Mutating a minibinder against UPF0122 protein B0W44_07095

The target is UPF0122 protein B0W44_07095 from Bacillales, or possibly one domain of it: MLDKTTTFNLLYDFYRPLLKESQRTFMELYYVEDWSLGEIAEHYSISRQAVHDRIKRVEKALIAFESALRLVEKFEQRKKLVRELKQKLRTGTDISQIEQLLDRLLEID

The starting minibinder is: SPNLPPSFREQIEMSKENRRRITEILFALLKGIEDIRDNYPPDSPEGRKAKQALIDAMLEYLDLL

Here is the predicted structure of the unmutated complex.
């Protein structure tokens, strides 16, 4: 199971549109609403193993989307670049440093 | 891509918009710093004030991203 605070939130936020509604419902019950596997299983009248296997399949799909599209990675790299730009602006910057940041931005995409 | 769900296409477009806005800020900084260099004596108080105003505006813009 993915870490509920960091890894899941980023993957799910970016890739939830690619999931079926039933897949989103299971992931939200488990990761957002903190339902146990047993509580979800009872609610849908299926086994705990079936719930576990569904959640694992969706996790694998989210990881596969990120491997192919890198939306989370690119978001984190742009966020880091913005933080560095803010720091450079506060401490002093020149044309060369701004050109370097532009080159780095282009390399992310 | 016309084969992706509409809400995912919107998310891709928002990501492109975020990148475009950062790019615009970087170009504005380049042009603004060049203009200040060209229109003020090196290290003049007026030039430093103009540069700080540019920086403050760009920091405000970056905080909206």
């Amino acid at each position: 199971m993915l870490d509920k605070t960091t890894t899941f939130n980023l993957l799910y936020d970016f890739y939830r549109p690619l999931l079926k509604e039933s897949q989103r419902t299971f992931m939200e019950l488990y990761y957002v609403e903190d339902w146990s596997l047993g509580e979800i299983a009872e609610h849908y009248s299926i086994s705990r193993q079936a719930v576990h296997d569904r959640i694992k399949r969706v996790e694998k799909a989210l990881i596969a989307f990120e491997s192919a599209l890198r939306l989370v990675e690119k978001f984190e790299q742009r966020k880091k670049l913005v933080r560095e730009l803010k720091q450079k602006l506060r401490t002093g910057t020149d044309i060369s440093q701004i050109e370097q940041l532009l080159d780095r931005l282009l390399e992310i995409d | 891509s016309p084969n992706l769900p509409p809400s995912f296409r919107e998310q891709i477009e928002m990501s492109k918009e975020n990148r475009r806005r950062i790019t615009e800020i970087l170009f504005a900084l380049l042009k603004g710093i060049e203009d200040i260099r060209d229109n003020y004596p090196p290290d003049s108080p007026e030039g430093r004030k103009a540069k700080q105003a540019l920086i403050d505006a760009m920091l405000e813009y970056l905080d909206l991203l």

Every structure and binding outcome here comes from computation rather than experiment.

With Leu26 to Phe and Leu30 to Gly in place, the target is predicted to be engaged less well than by the starting design, which serves as the reference. Both positions lie in the binder's first helix. Leu26 rests against the target's Leu85, Ile98, Leu101 and Leu102, and Phe trades Ile98 for Leu105. Leu30 covers the target's Ile95, Ile98 and Glu99, whereas Gly only grazes the isoleucines. Glycine removes a nonpolar side chain and tends to loosen helices, but either mutation could be responsible.

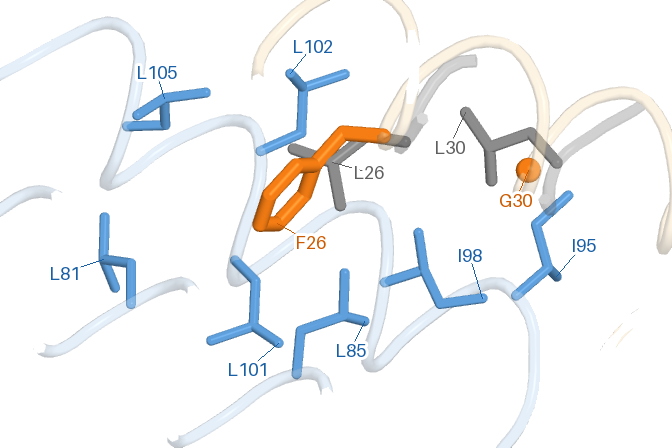
Leu26 to Phe and Leu30 to Gly near the target's Leu85, Ile95, Ile98 and Leu102, with old side chains gray, new ones orange and target residues blue. Dashes in these pictures mark polar contacts in a single prediction; the text counts only contacts that most of the models share.

Applied to the reference, Phe8 to Leu and Leu30 to Lys are predicted to disfavor binding. Phe8, early in the first helix, spreads across the target's Tyr15, Pro17, Leu18, Leu69 and Leu71, of which the smaller Leu keeps only Leu18. Lys30 gives up the packing of Leu30 for a salt bridge with the target's Asp103, and the binder shifts. The new charge pair apparently cannot make up for the lost nonpolar contact.

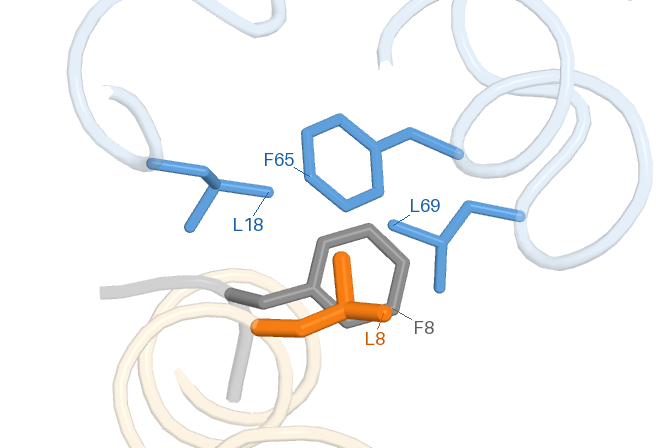
Phe8 to Leu by the target's Leu18, Phe65 and Leu69, with the old binder laid onto the new pose.

If the binder acquires Ile22 to Pro and Leu26 to Phe, the complex is expected to be less stable. Ile22 lies against the target's Arg78, Val82 and Leu105, while Pro makes no lasting contact. The binder moves, leaving Phe26 on the target's Leu102, Leu105 and Leu106. Proline cannot donate the backbone hydrogen bond a helix needs, so distortion of the first helix is a plausible contributor.

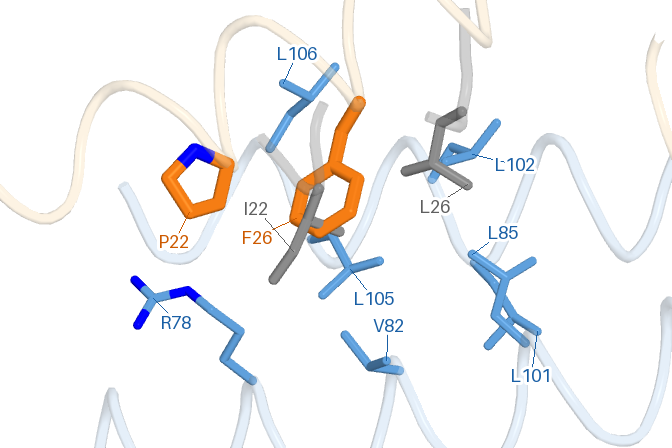
Ile22 to Pro and Leu26 to Phe near the target's Arg78, Val82, Leu102 and Leu105.

Under Leu26 to Ala, the predicted affinity moves downward. Ala touches the target's Leu102 and Leu106 but no longer reaches Leu85, Ile98 or Leu101. Nearby, the binder's Leu29 and Leu30 lose the target's Ile98 and Ile95, respectively. As the only mutation here, it suggests that a methyl group is too small to fill this hydrophobic site.

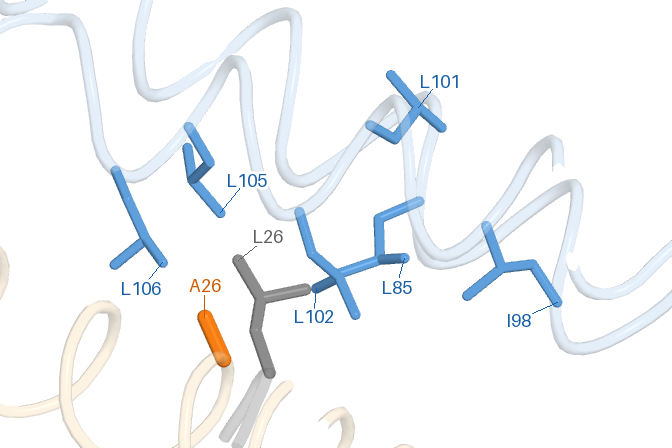
Leu26 to Ala among the target's Leu85, Ile98, Leu101 and Leu102.

With Leu26 to Phe and Leu62 to Phe in place, modelled engagement of the target is worse than for the reference. Phe26 again exchanges the target's Ile98 for Leu105. In the binder's second helix, Phe62 keeps the leucine's contacts with the target's Leu85 and Lys86 and adds Val82. Touching more residues need not mean fitting better, and rigid rings may suit this aliphatic surface poorly. Every design with Phe26 has lost ground, though always alongside another mutation.

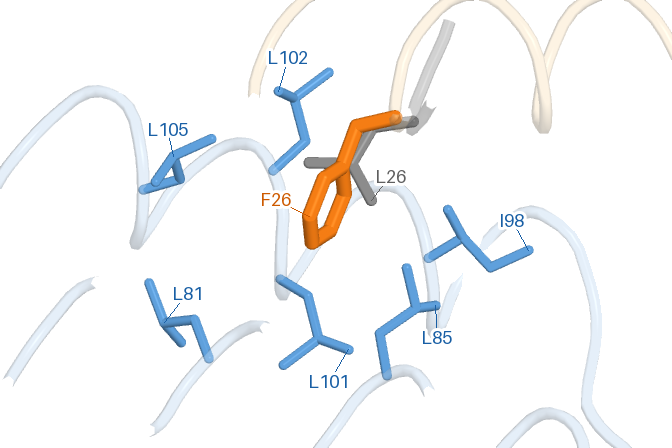
Leu26 to Phe beside the target's Leu85, Ile98, Leu101, Leu102 and Leu105.

Applied to the reference, Met58 to Leu strongly disfavors binding in the prediction. Met58, in the second helix, only brushes the target's Leu89, yet with Leu the binder can no longer be placed on the target with confidence. So light a contact does not explain the loss. Perhaps the flexible, unbranched methionine fits a space that a branched side chain cannot.

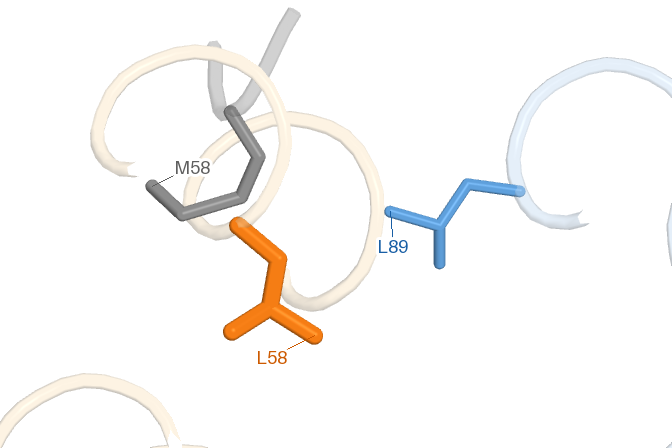
Met58 to Leu next to the target's Leu89.

Assuming the binder acquires Ser15 to Val, the complex should be about as stable as before in the model. This first-helix serine hydrogen-bonds to the target's Arg78. Val has no hydroxyl and only skims the target's Phe14 and Arg78, so the hydrogen bond appears dispensable. The reference keeps Ser15.

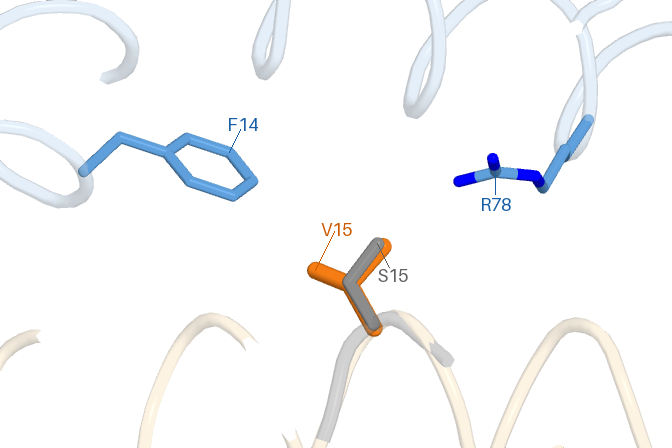
Ser15 to Val near the target's Phe14 and Arg78.

Under Phe27 to Leu, the computed affinity moves upward. Phe27 sits in the first helix against the target's Leu102, which Leu touches more lightly. The contacts offer no clear reason for the gain, although a smaller nonpolar side chain may be easier to accommodate here. This design becomes the reference.

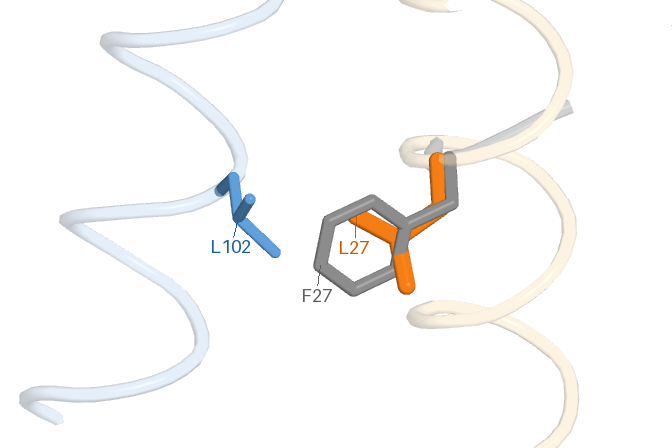
Phe27 to Leu beside the target's Leu102.

With Pro41 to Asp and Ala57 to Leu in place, the target is predicted to be engaged less well than by the new reference. Position 41 is in the loop between the binder's helices and position 57 is in the second helix, and neither holds a steady target contact before or after. Even so, the binder shifts, its Pro5 leaving the target's Leu18 and its Phe8 leaving Tyr15 and Leu69. The effect is presumably indirect, perhaps through a loop that proline had stiffened.

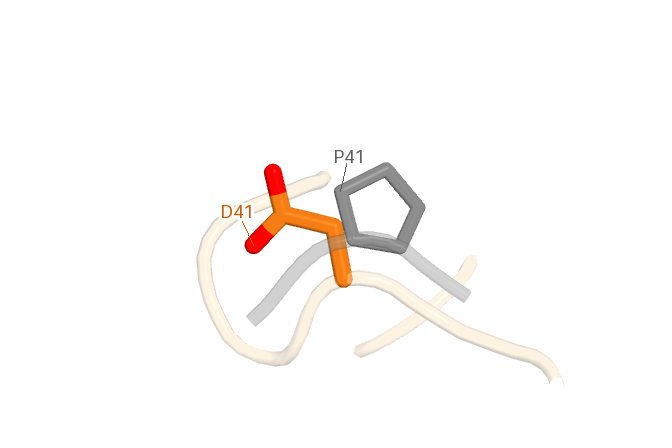
Pro41 to Asp, with the old binder laid onto the new pose and no target residue close enough to draw.

Applied to the reference, Asp63 to Thr is predicted to disfavor binding sharply. Asp63, at the end of the second helix, forms a salt bridge with the target's Lys86, which the neutral Thr hardly reaches. The binder's Leu59 and Leu62 also lie against this lysine, so the charge pair probably helps secure that end of the helix.

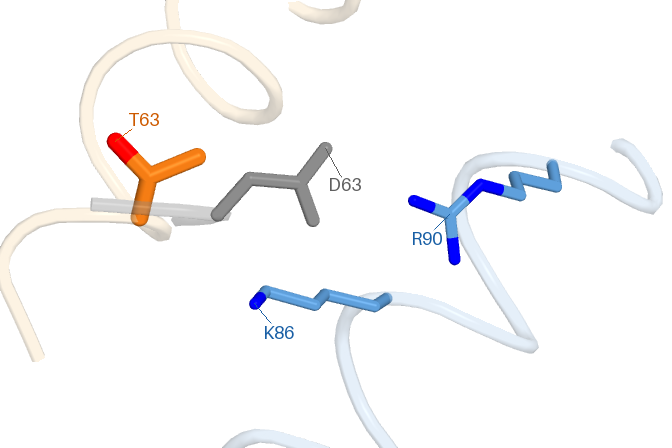
Asp63 to Thr facing the target's Lys86 and Arg90.

If the binder acquires Leu26 to Ile and Ile55 to Val, the modelled complex becomes less stable. Ile26 keeps only the target's Leu102 from the cluster that leucine occupies, while Val55, in the second helix, preserves the contact with the target's Leu89. Isoleucine matches leucine in size but branches closer to the backbone, which may limit its reach. The contacts point toward position 26, though Val55 may share the cost.

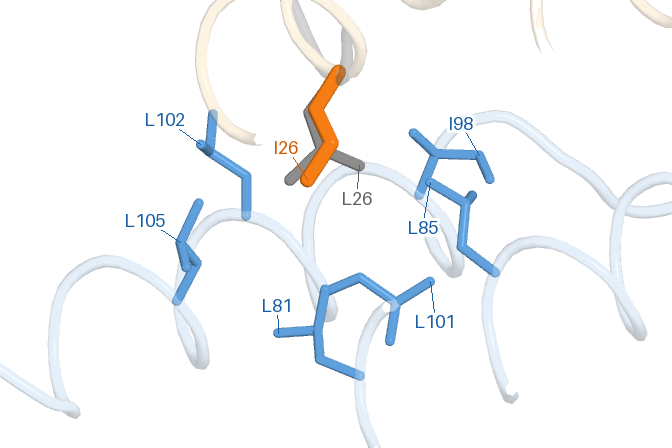
Leu26 to Ile among the target's Leu85, Ile98, Leu101 and Leu102.

Under Ile12 to Val and Ala57 to Leu, the predicted affinity rises. Val12, in the first helix, retains the isoleucine's contact with the target's Leu71, and Leu57 stays clear of the target. The binder's Leu4 settles onto the target's Leu18 and Leu69, while its Ser7 and Gln11 lose their contacts around the target's Asp13, Phe14 and Pro17. Better seating of the binder's N-terminal loop may explain the gain, but neither mutation can be credited alone. Both are carried into the new reference.

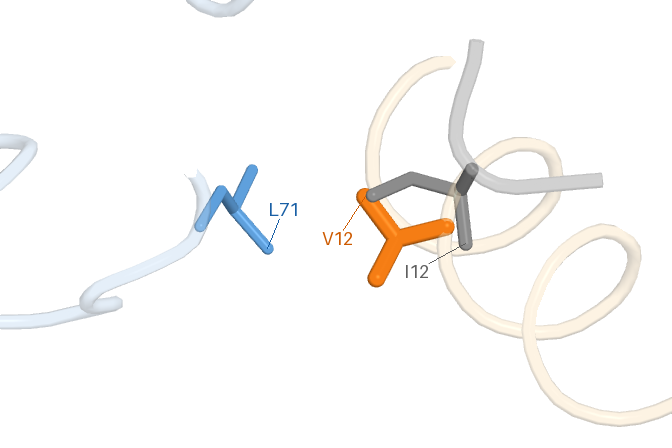
Ile12 to Val against the target's Leu71.

With Glu34 to Gln in place, computed engagement of the target is far worse than for the reference. Glu34, late in the first helix, leans on the target's Ile95, and Gln does not sustain that contact. The binder shifts, and its Leu4, Phe8 and Val12 lose the target's Leu69, Tyr15 and Leu71, respectively. Glu34 has no salt bridge to the target to lose, so its charge may matter indirectly, perhaps within the binder itself.

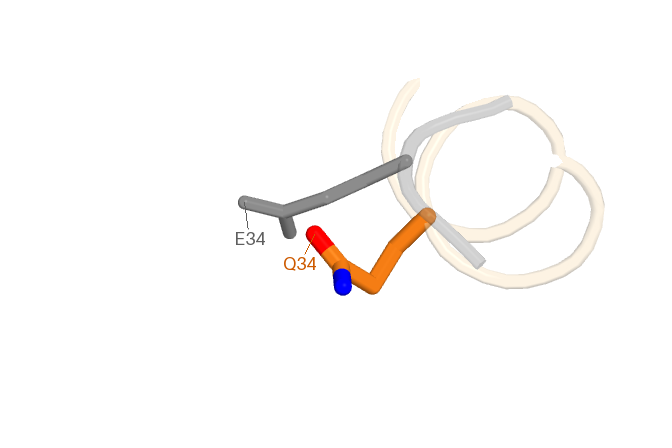
Glu34 to Gln, with the old binder laid onto the new pose and no target residue within drawing range.

Applied to the reference, Leu4 to Pro and Glu34 to Gln are expected to disfavor binding strongly. Pro4 abandons the leucine's contacts with the target's Leu18 and Leu69, and Gln34 again leaves the target's Ile95. The binder's Pro5 and Val12 also lose their partners. Since Gln34 is very costly by itself, this design says little about the proline.

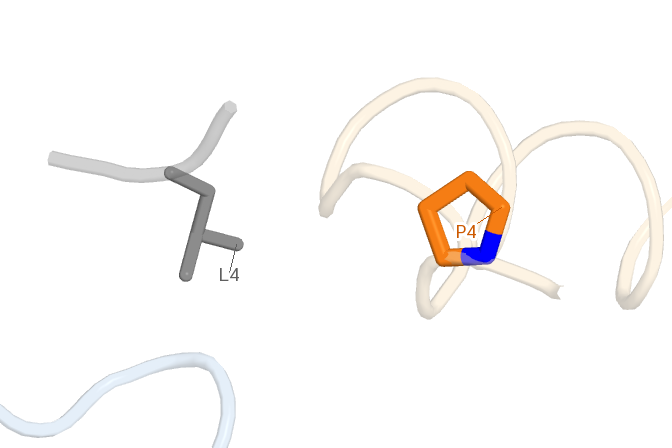
Leu4 to Pro, with the old binder laid onto the new pose and no target residue near enough to show.

Assuming the binder acquires Asn3 to Ser, the predicted stability of the complex stays about the same. Neither small polar side chain makes steady contact with the target from this spot in the N-terminal loop, which probably explains the tolerance. The reference keeps Asn3.

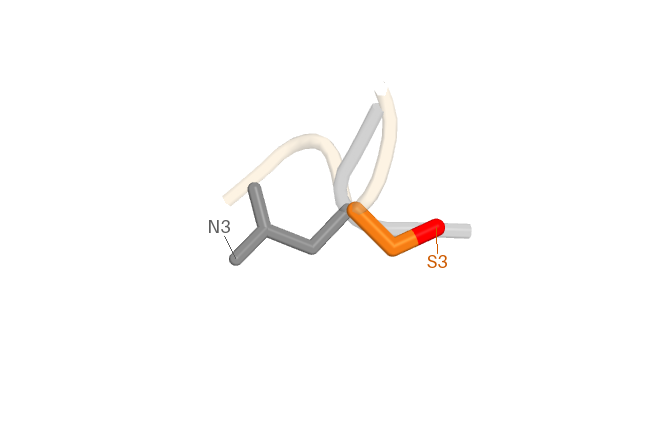
Asn3 to Ser, with no target residue close enough to draw.

Under Leu27 to Ala and Asp63 to Glu, the modelled affinity falls steeply. Ala27 loses the target's Leu102, while Glu63 preserves the salt bridge with the target's Lys86. The binder shifts, and its Leu4 and Pro5 leave the target's Leu18, despite a new salt bridge from its Arg37 to the target's Glu99. Ala may be too small, or the longer Glu may hold the second helix differently. Either way, keeping the charge at position 63 is not enough.

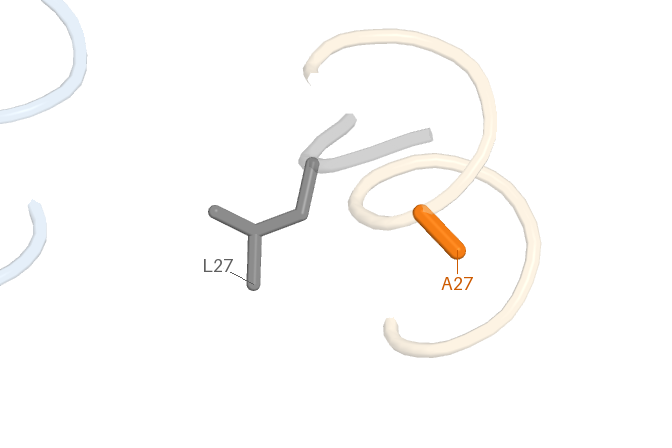
Leu27 to Ala, with the old binder laid onto the new pose and no target residue in range.

With Leu4 to Pro alone in place, the target is predicted to be engaged far less well than by the reference. The contacts with the target's Leu18 and Leu69 disappear, and the binder's neighboring Pro5 also comes off Leu18. Leu4 thus appears to be a hydrophobic anchor, which proline, with its short reach and constrained backbone, cannot replace.

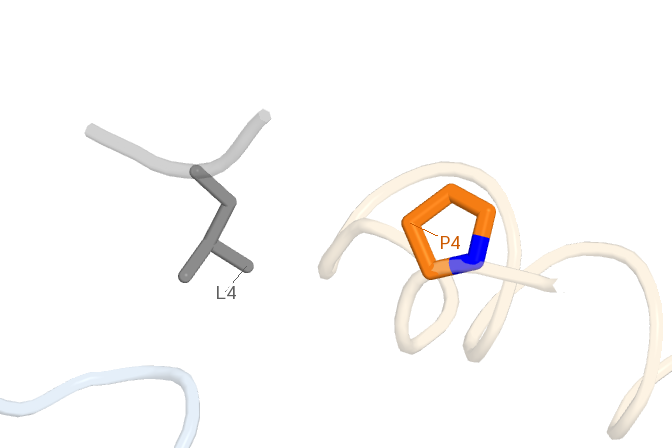
Leu4 to Pro, with the old binder laid onto the new pose and no target residue close enough to appear.

Applied to the reference, Pro5 to Ser is roughly neutral for predicted binding. Pro5 rests on the target's Leu18, which Ser only grazes, while the binder's Leu4 gains the target's Phe65. The loop seems to depend much more on position 4 than on position 5. The reference keeps Pro5.

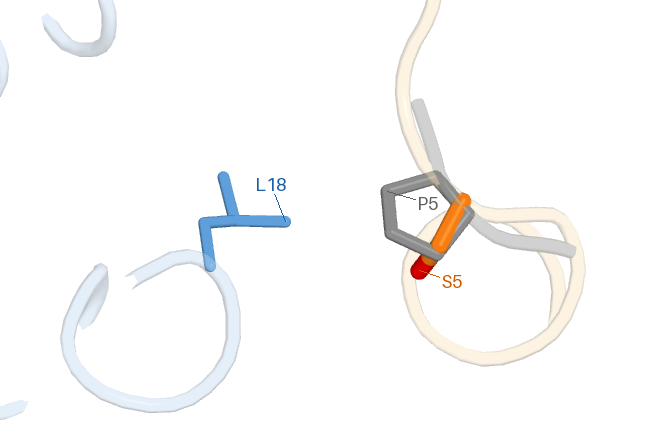
Pro5 to Ser beside the target's Leu18.

If the binder acquires Glu24 to Leu and Gly47 to Ala, the complex is expected to be about as stable as before. Glu24, in the first helix, has no steady target contact, and Leu only just reaches the target's Leu106. Position 47, in the second helix, stays away from the target with either residue. Added nonpolar surface probably achieves little when it is hardly buried, and neither mutation is kept.

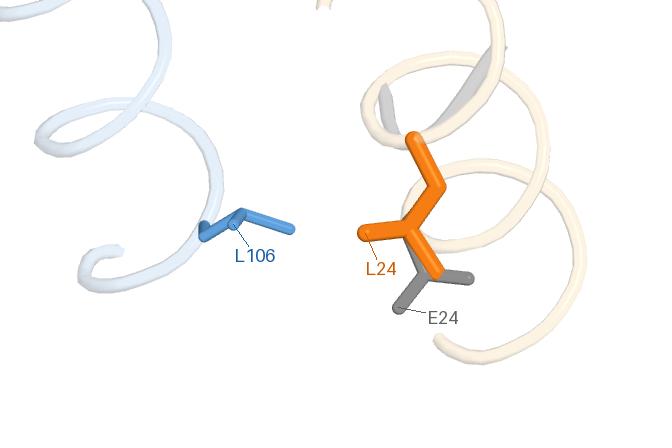
Glu24 to Leu near the target's Leu106.

The best design overall carries Ile12 to Val, Phe27 to Leu and Ala57 to Leu. It is predicted to bind far better than the starting design, with a confidently modelled interface: SPNLPPSFREQVEMSKENRRRITEILLALLKGIEDIRDNYPPDSPEGRKAKQALIDLMLEYLDLL

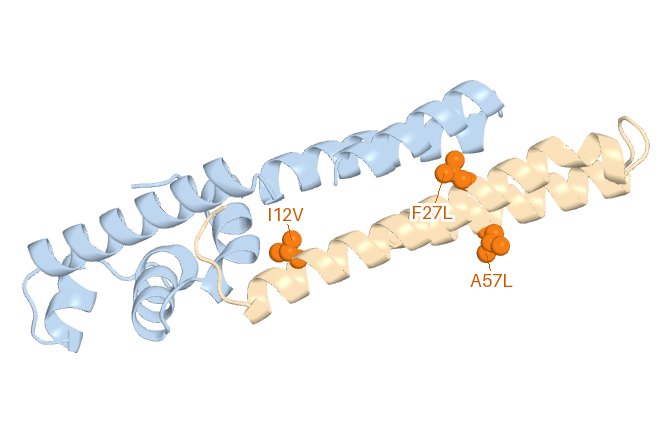
The final complex, with the target pale blue, the binder pale orange and the side chains that differ from the start as orange spheres.

On this target, the predictions favor a largely hydrophobic interface with closely fitted side chains. At the binder's N-terminal end, they favor Leu4 on the target's Leu18 and Leu69, an aromatic Phe8 across Tyr15, Pro17, Leu18 and Leu69, and a compact Val12 on Leu71. Further along the first helix, they favor leucines at 26 and 27 on the target's Leu102, with Leu30 over Ile95, Ile98 and Glu99 and Glu34 beside Ile95. The binder's Arg19 also pairs with the target's Asp109, though no mutation tests it. In the second helix, the binder's Ile55, Met58, Leu59 and Leu62 cover the target's surface from Val82 to Arg90, and Asp63 pairs with its Lys86. The evidence for positions 8, 12, 30, 55 and 62 comes only from paired mutations, and position 59 is untested.

The predictions argue most strongly against Pro at 4, Gln at 34, Leu at 58 and Thr at 63 in the binder. They also disfavor Ala at 26 and, less certainly, Phe or Ile at 26, Ala at 27, Pro at 22, and Gly or Lys at 30. Positions 3, 5, 15, 24 and 47 tolerate the substitutions tried, with no clear predicted gain.